A protein surface on which small greasy patches lie among charged side chains poses a double problem: a binder must cover the nonpolar atoms while leaving each nearby charge either a partner or access to water. The target here, a bacterial transcriptional regulator of the BlaI family, presented such a surface, mostly helical, with one acidic region and another bearing arginines. All structures and binding outcomes described below were computed predictions, and none was measured experimentally.

The target sequence was: MPEPRFTNRELDIMSVLWELGEATVAEVRDALGEDIAYTTVQTQLRLLELKGAVAHRKEGRQYVHRAKVAPEAAGKGLLDRILRRIYQDSPLKLMTHLVSDLDIPEDELRAMRDLLEERLRKQREE

The starting design was a 77-residue minibinder: SEELRRELERLIEGLPGEDRAFFRKLIALLLHAVRNGKITPEGAVEFLRDEVSEFLHRRRLREAIRKVRRRRRGGGR

In silico complex, binder last:
């Protein structure tokens, strides 16, 4: 699977913007902690703008930044990390493990089969 | 395998009860994956350590954001 779109620091910045709605450089820095320099945050916000993830507007003498992408753009979280690190990015390996090693009720197995058939049907119709 | 479970449990023992319950389910998955050769014991410990660390980082970040939000509301002193 491809690398995450954001570095860990970029994800922190985006999280601040998503939670606050909009923020100045100083507000982002305050949320990230005193160990990061103001100019570093400013540069990282600029880089995120170049990536299309952040926009700004001028409010008086300050710039106010906001996210242009939804939190869903940040990646899939725990399931994706499980697939990547434990099942070698293979949904088949995960599915094989679930079906072979867990005691799944028959009705749930049938529902899983139906989901797969529906997905295959949609692919043929495209 | 009992030694691995104890090591994994140690990584989460400082978390609040509801958070510990969530991570115990992840421990069960990791132990199962180790037993079936999908990940090494060392890999399982590293995976859980990374997940707990990210969880704590996110909690600290949310708390810090909450403080920034409160300062916006109390901006007049």
């Amino acid at each position: 699977m491809p690398e995450p779109r954001f570095t860990n620091r970029e994800l922190d910045i985006m999280s601040v913007l998503w939670e606050l709605g909009e923020a100045t450089v100083a507000e982002v820095r305050d949320a990230l902690g005193e160990d990061i320099a103001y100019t570093t945050v400013q540069t990282q916000l600029r880089l995120l703008e170049l990536k299309g993830a952040v926009a700004h507007r001028k409010e008086g003498r300050q710039y106010v930044h906001r996210a242009k992408v939804a939190p869903e753009a940040a990646g899939k979280g725990l399931l994706d990390r499980i697939l990547r690190r434990i099942y070698q990015d293979s949904p088949l390996k995960l599915m094989t493990h679930l079906v072979s090693d867990l005691d799944i009720p028959e009705d749930e197995l049938r529902a899983m089969r139906d989901l797969l058939e529906e997905r295959l049907r949609k692919q043929r119709e495209e | 395998s009992e030694e691995l479970r104890r090591e994994l449990e140690r990584l989460i023992e400082g978390l609040p009860g509801e958070d510990r319950a969530f991570f115990r389910k992840l421990i069960a998955l990791l132990l199962h994956a180790v037993r079936n050769g999908k990940i090494t014991p060392e890999g399982a410990v590293e995976f859980l350590r990374d997940e707990v660390s990210e969880f704590l980082h996110r909690r600290r970040l949310r708390e810090a954001i909450r403080k920034v939000r409160r300062r916006r509301r109390g901006g007049g002193r």

In the starting model, the binder's third helix spanned both regions. Its F47 lay against target L78, R81, I82 and R85, while I65, V68 and R72 gathered around target L20 in the acidic region. Binder H32, in the second helix, and K38, in the following loop, reached target H97. Each variant was made from the best design so far and compared with it.

L61R+K67A was inferior to the starting design by the score. In the third helix, the new arginine kept the leucine's contact with target D12, added a salt bridge to it and reached V16, while position 67 made no steady contact. Elsewhere, however, binder H32 lost its hydrogen bond to target H97, and binder R58 approached the like charge of target R81, changes that may have outweighed the gain.

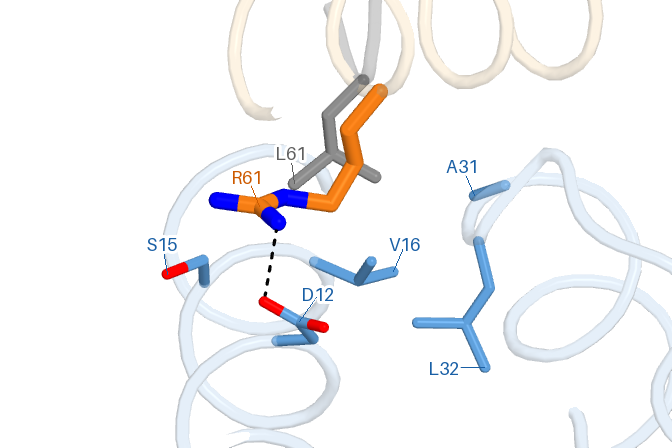
L61R near target D12 and V16, with the old side chain in gray, the new one in orange and target residues in blue. Each close-up shows one of several predicted models, with close polar atoms joined by dashes; the text counts only contacts that most of the models share.

L29I+L61N proved far inferior. Binder L29, in the second helix, had grazed target I82 and I86, and L61 had rested on target D12. The variant could not be placed reliably on the target, so no new contacts were available to explain the decline.

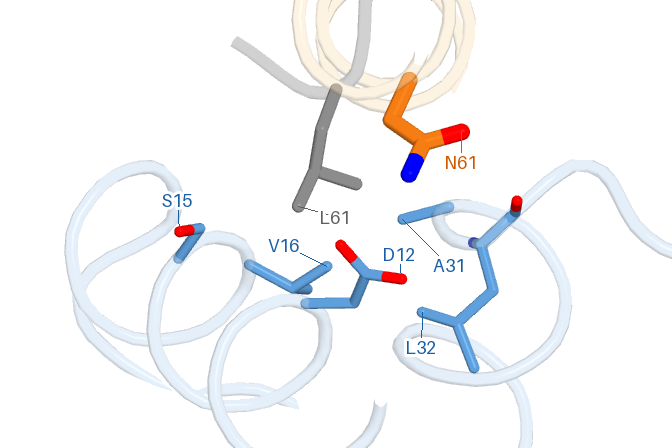
L61N with target D12, S15 and V16.

L29F+H32S+E54I was superior by the score and became the best design so far. The phenylalanine settled against target I82 and Y87, where leucine had made only marginal contact with the surface. The serine gave up the histidine's packing but formed hydrogen bonds to both target H97 and D101, and I54, in the third helix, met target R81, whereas the glutamate had lacked a steady partner. Fuller nonpolar contact and the added hydrogen bond could both have helped, although their contributions were not separated.

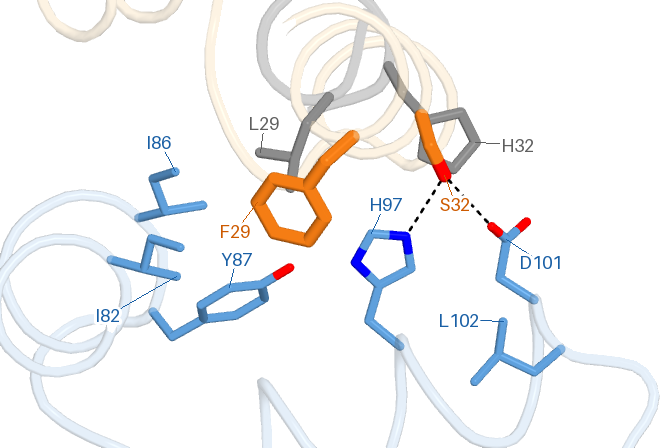
H32S and L29F with target I82, Y87, H97 and D101.

Adding N36T+E46Y+I54W to that design gave an inferior result. T36 added a hydrogen bond to the existing contact with target H97, and position 46 still only brushed target R85. The tryptophan left target R81 for N8 and L11, while binder R58 gained polar contacts with target D12 and S15. Losing the packing on R81 may have mattered, but these largely favorable-looking changes did not readily explain the outcome.

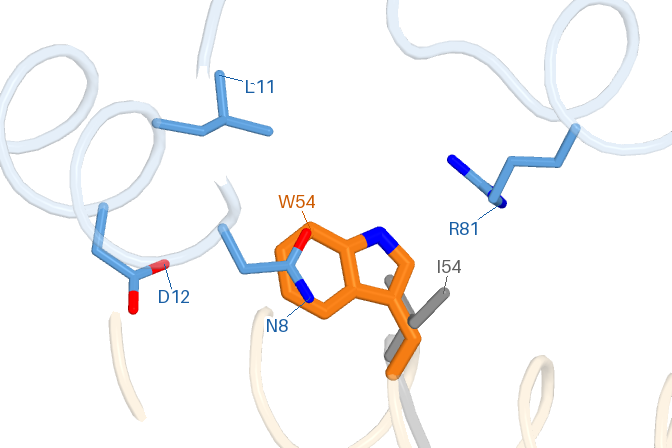
I54W with target N8, L11 and R81.

By the score, S32Q+F47W+L61R was far inferior. No dependable arrangement of the complex emerged. All three side chains had grown, so crowding was plausible where S32 had bonded to target H97 and D101, or where F47 had fitted against target L78 and I82.

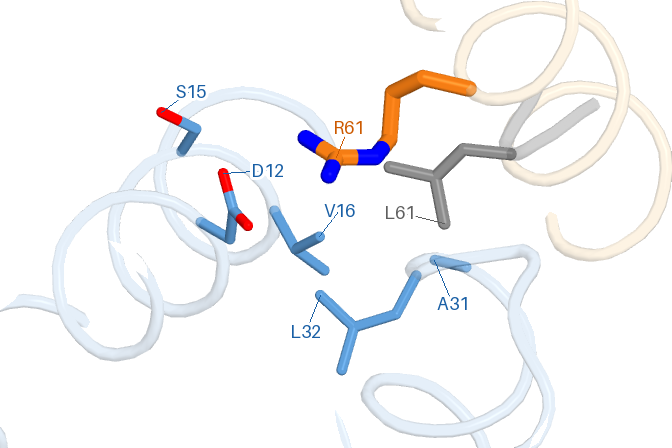
L61R beside target D12, S15 and V16.

I39V+I65W was also far inferior. The shortened loop residue at 39 still touched target I86, but W65 retained only target L20 from the isoleucine's contacts with V16, E19 and L20. A salt bridge from binder R71 to target D30 disappeared as one from binder R62 to target E19 formed. The broad indole probably fitted this patch less well than a compact, branched side chain.

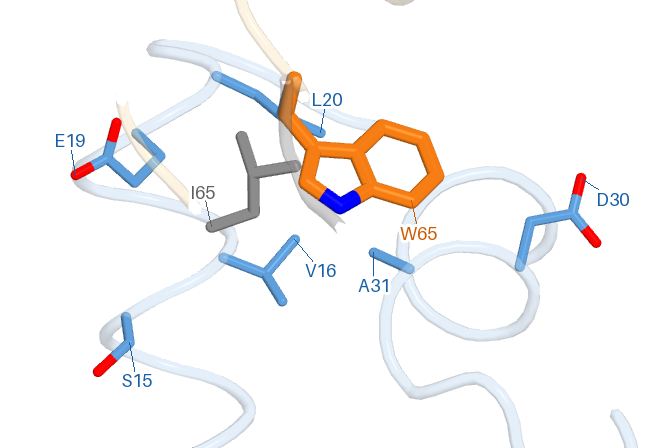
I65W with target V16, E19 and L20.

The score placed F29M+F47L as inferior to the best design so far. M29 kept target I82 but exchanged Y87 for I86, and L47 touched target R85 and I86 while relinquishing L78, R81 and I82. Binder N36 and K38 also lost contacts. Although both replacements were hydrophobic, they apparently could not together cover the surface that the two rings had reached.

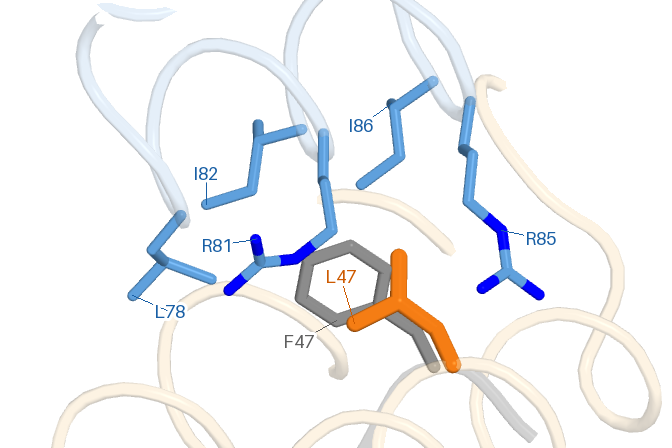
F47L among target L78, R81, I82, R85 and I86.

A33H+I65K came out far inferior, and its position on the target was uncertain. The small A33 in the second helix had lain just within reach of target Y87 and H97, perhaps leaving little room for histidine. Lysine at 65 might have paired with target E19, but it also brought a charge to where isoleucine had covered the nonpolar V16 and L20.

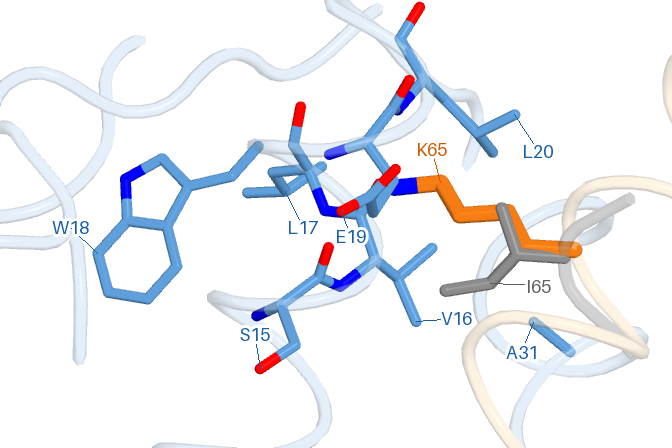
I65K, with the variant laid onto the earlier design's pose, near target V16, E19 and L20.

E46D+F47I was inferior by the score. Either acid at 46 only skimmed target R85, whereas I47, like leucine before it, touched target R85 and I86 and lost L78, R81 and I82. Binder K38 also parted from target Y87. The repeated pattern suggested that branched aliphatic side chains lacked the reach of the phenyl ring.

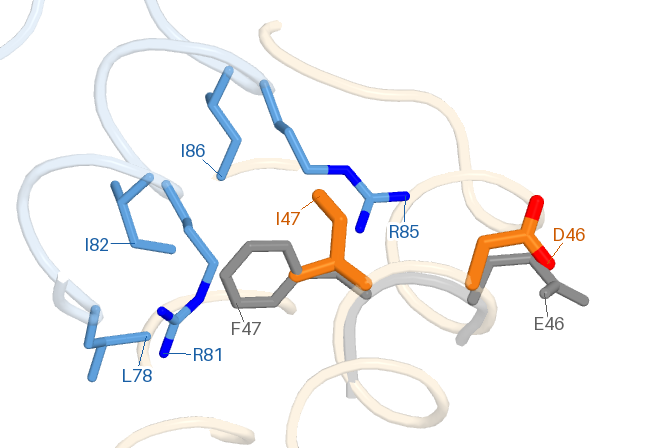
F47I and E46D with target L78, R81, I82 and R85.

I65L+V68W likewise yielded an inferior design. The leucine kept target V16 and E19 but traded L20 for A31, which binder A64 no longer touched. W68 met the same target residues as valine had, namely L20, E27, D30 and A31. The added bulk thus found no new partner and may have disturbed the close fit of the helix.

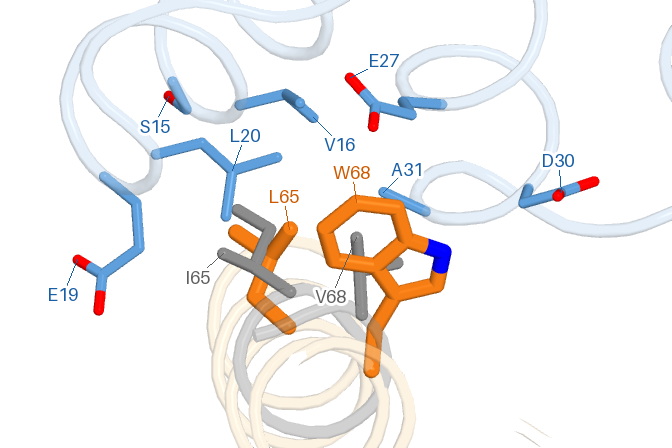
V68W and I65L with target V16, L20, E27 and A31.

With F47Y+I54T, the design became far inferior by the score. Tyrosine kept only target R85 among the phenylalanine's partners, and threonine lost the isoleucine's contact with target R81. Each mutation introduced a hydroxyl group, which is costly to bury without a hydrogen bond, and this may explain why both positions lost packing.

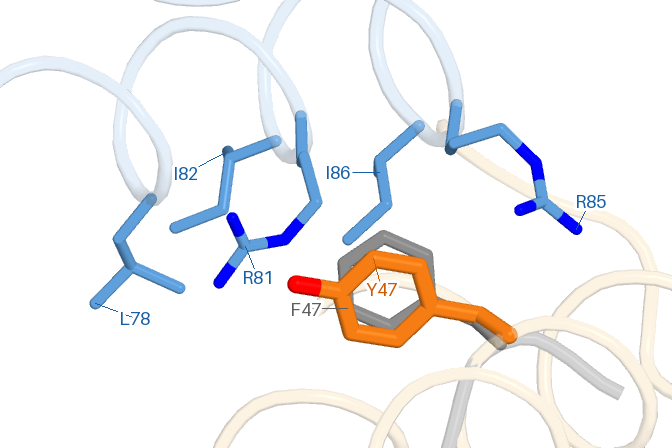
F47Y with target L78, R81, I82 and R85.

F47I+R58D+R72L was inferior. I47 again touched only target R85 and I86. D58 escaped the like charge of target R81 and formed a salt bridge with K76, but now lay near the acidic target D12. Binder R72 had packed against target L20, donated hydrogen bonds to the backbone of L20 and E22, and paired with E27; leucine, which has no polar group to offer, merely rested against E27.

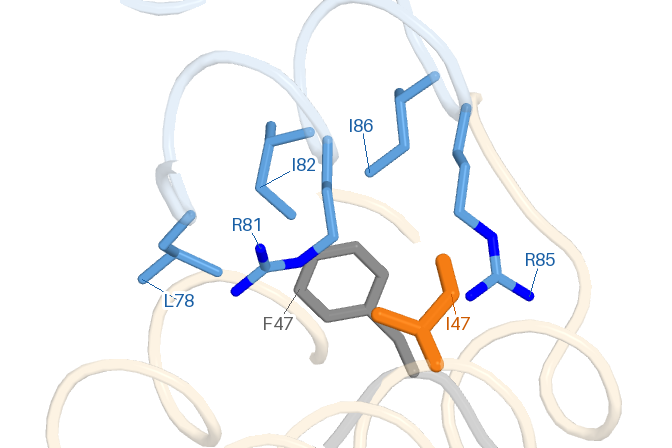
F47I with target I82, R85 and I86.

D19A+K38Y was superior by the score, and both mutations were carried forward. Binder position 19 had no steady target contact before or after. In the loop, tyrosine preserved the lysine's contacts with target Y87 and H97 and added K93, while binder F29 gained target I86. An uncharged ring plausibly suited the neighborhood of a target lysine better, though an indirect effect of D19A could not be excluded.

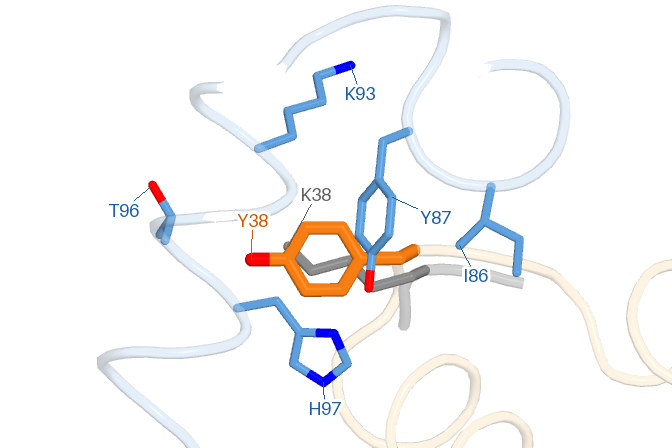
K38Y with target Y87, K93 and H97.

Against this new best design so far, I65L+R72I was far inferior. L65 kept target V16, E19 and L20 and added A31, but I72 made no lasting contact at all. Binder A64 and V68 also lost target A31 and L20, respectively. Removal of the arginine's polar network seemed the likelier cause, perhaps by loosening this end of the helix.

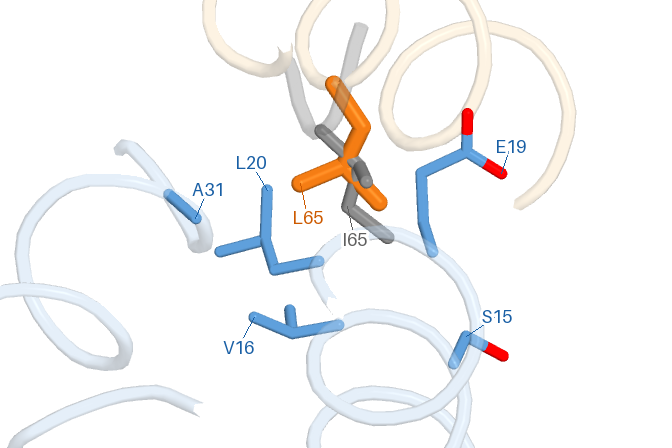
I65L with target V16, E19, L20 and A31.

E18A+N36S+E42A left the score essentially unchanged and was not retained. Binder positions 18 and 42 had no stable target contact as either glutamate or alanine, and serine at 36 only grazed target H97, against which asparagine had packed. That contact appeared to contribute little.

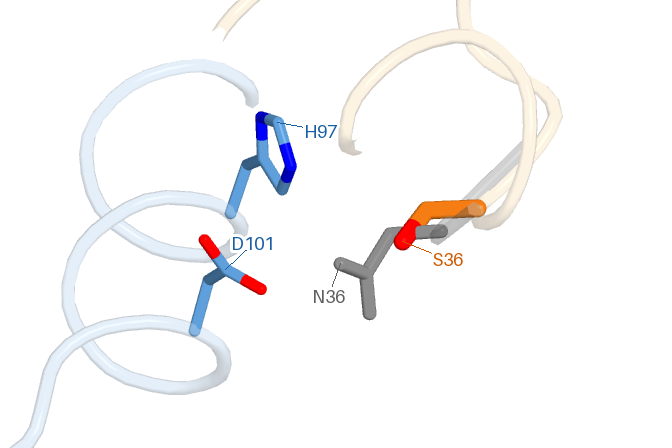
N36S with target H97 and D101.

V68I+R72N was inferior by the score. I68 held target D30 and A31 but lost L20 and E27. N72 formed a hydrogen bond to target E27 but, being shorter and neutral, reproduced neither the backbone bonds nor the salt bridge of arginine. A new hydrogen bond from binder Y38 to the backbone of target H97 evidently did not compensate.

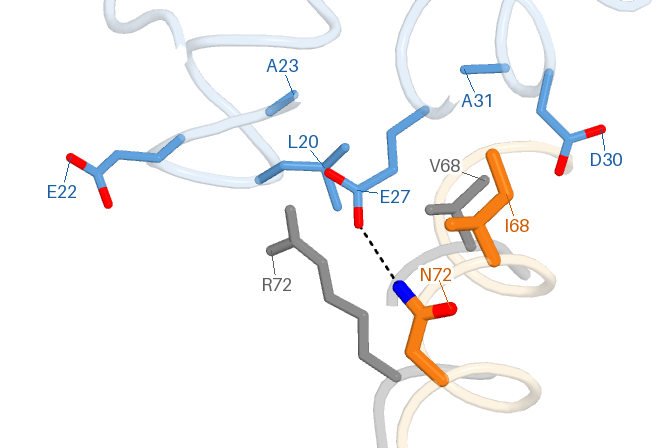
V68I and R72N with target L20, E22, E27 and D30.

F29D+F47M+R72Q produced a far inferior variant, for which no trustworthy complex was predicted. It removed two packing rings and the arginine that had paired with target E27, and it introduced a carboxylate where F29 had faced target I82, I86 and Y87. Any of these changes could have been damaging.

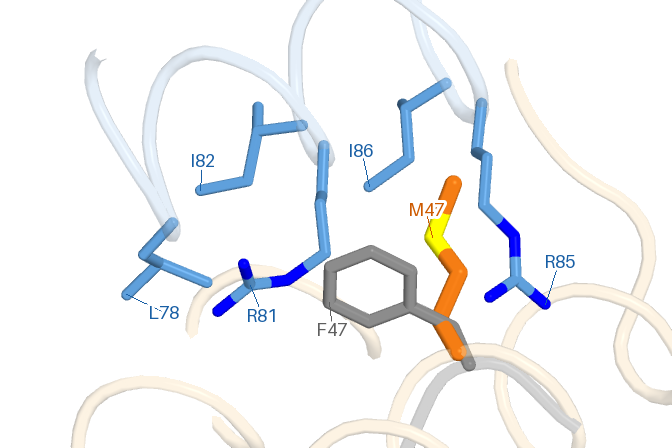
F47M, with the variant laid onto the earlier design's pose, among target L78, R81, I82 and R85.

E2D+S32A+I54N was inferior to the best design so far. Position 2, in the first helix, remained without a steady partner. Alanine lacked the hydroxyl through which S32 had bonded to target H97 and D101, and asparagine scarcely reached target R81, where isoleucine had packed. Either loss could have accounted for the result.

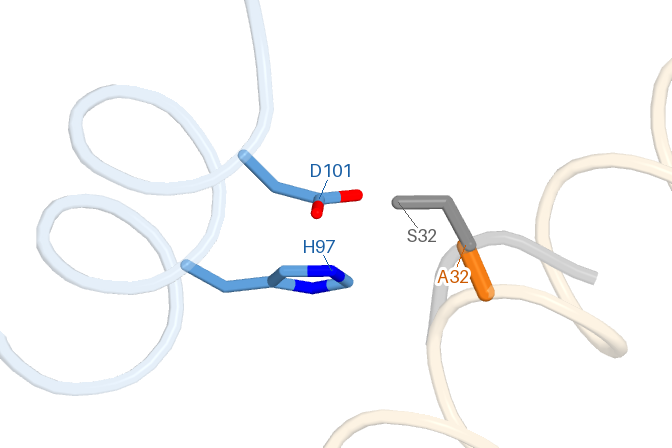
S32A with target H97 and D101.

The best design overall therefore carried D19A+L29F+H32S+K38Y+E54I. It was far superior to the starting design by the score, and its interface was predicted with confidence.

Its sequence was: SEELRRELERLIEGLPGEARAFFRKLIAFLLSAVRNGYITPEGAVEFLRDEVSIFLHRRRLREAIRKVRRRRRGGGR

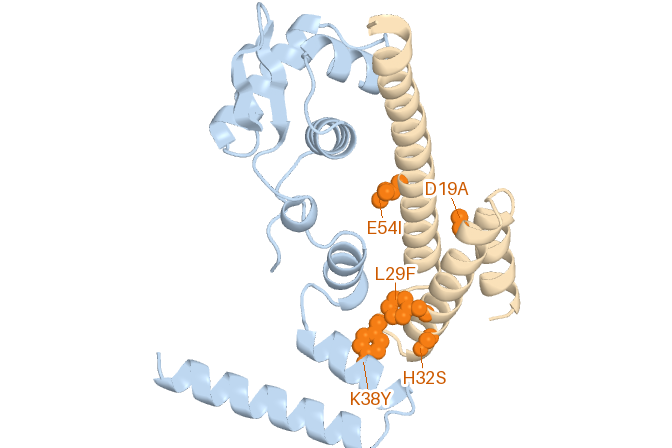
The final complex, with the target in pale blue, the binder in pale orange and side chains that differ from the start as orange spheres.

Because every variant combined mutations, the preferences of individual positions remained inferences. Around target L78, I82, I86 and Y87, the predictions favored aromatic packing, with phenylalanine at binder positions 29 and 47 and tyrosine at 38. They also favored a small hydrogen-bonding serine at 32, facing target H97 and D101, and isoleucine at 54 against target R81. Binder D50 and E51 paired with target R85 and R81, although neither was varied. In the acidic region, the preferred arrangement was compact, branched I65 and V68 over target L20, followed by R72, which could reach both target E27 and the nearby backbone.

Predicted binding suffered in every variant that replaced binder F47, L61, I65, V68 or R72, even when the substitution was conservative. The predictions thus argued against tryptophan at already packed positions, against polar or charged groups on the nonpolar patches, and against giving up an arginine that served several partners at once.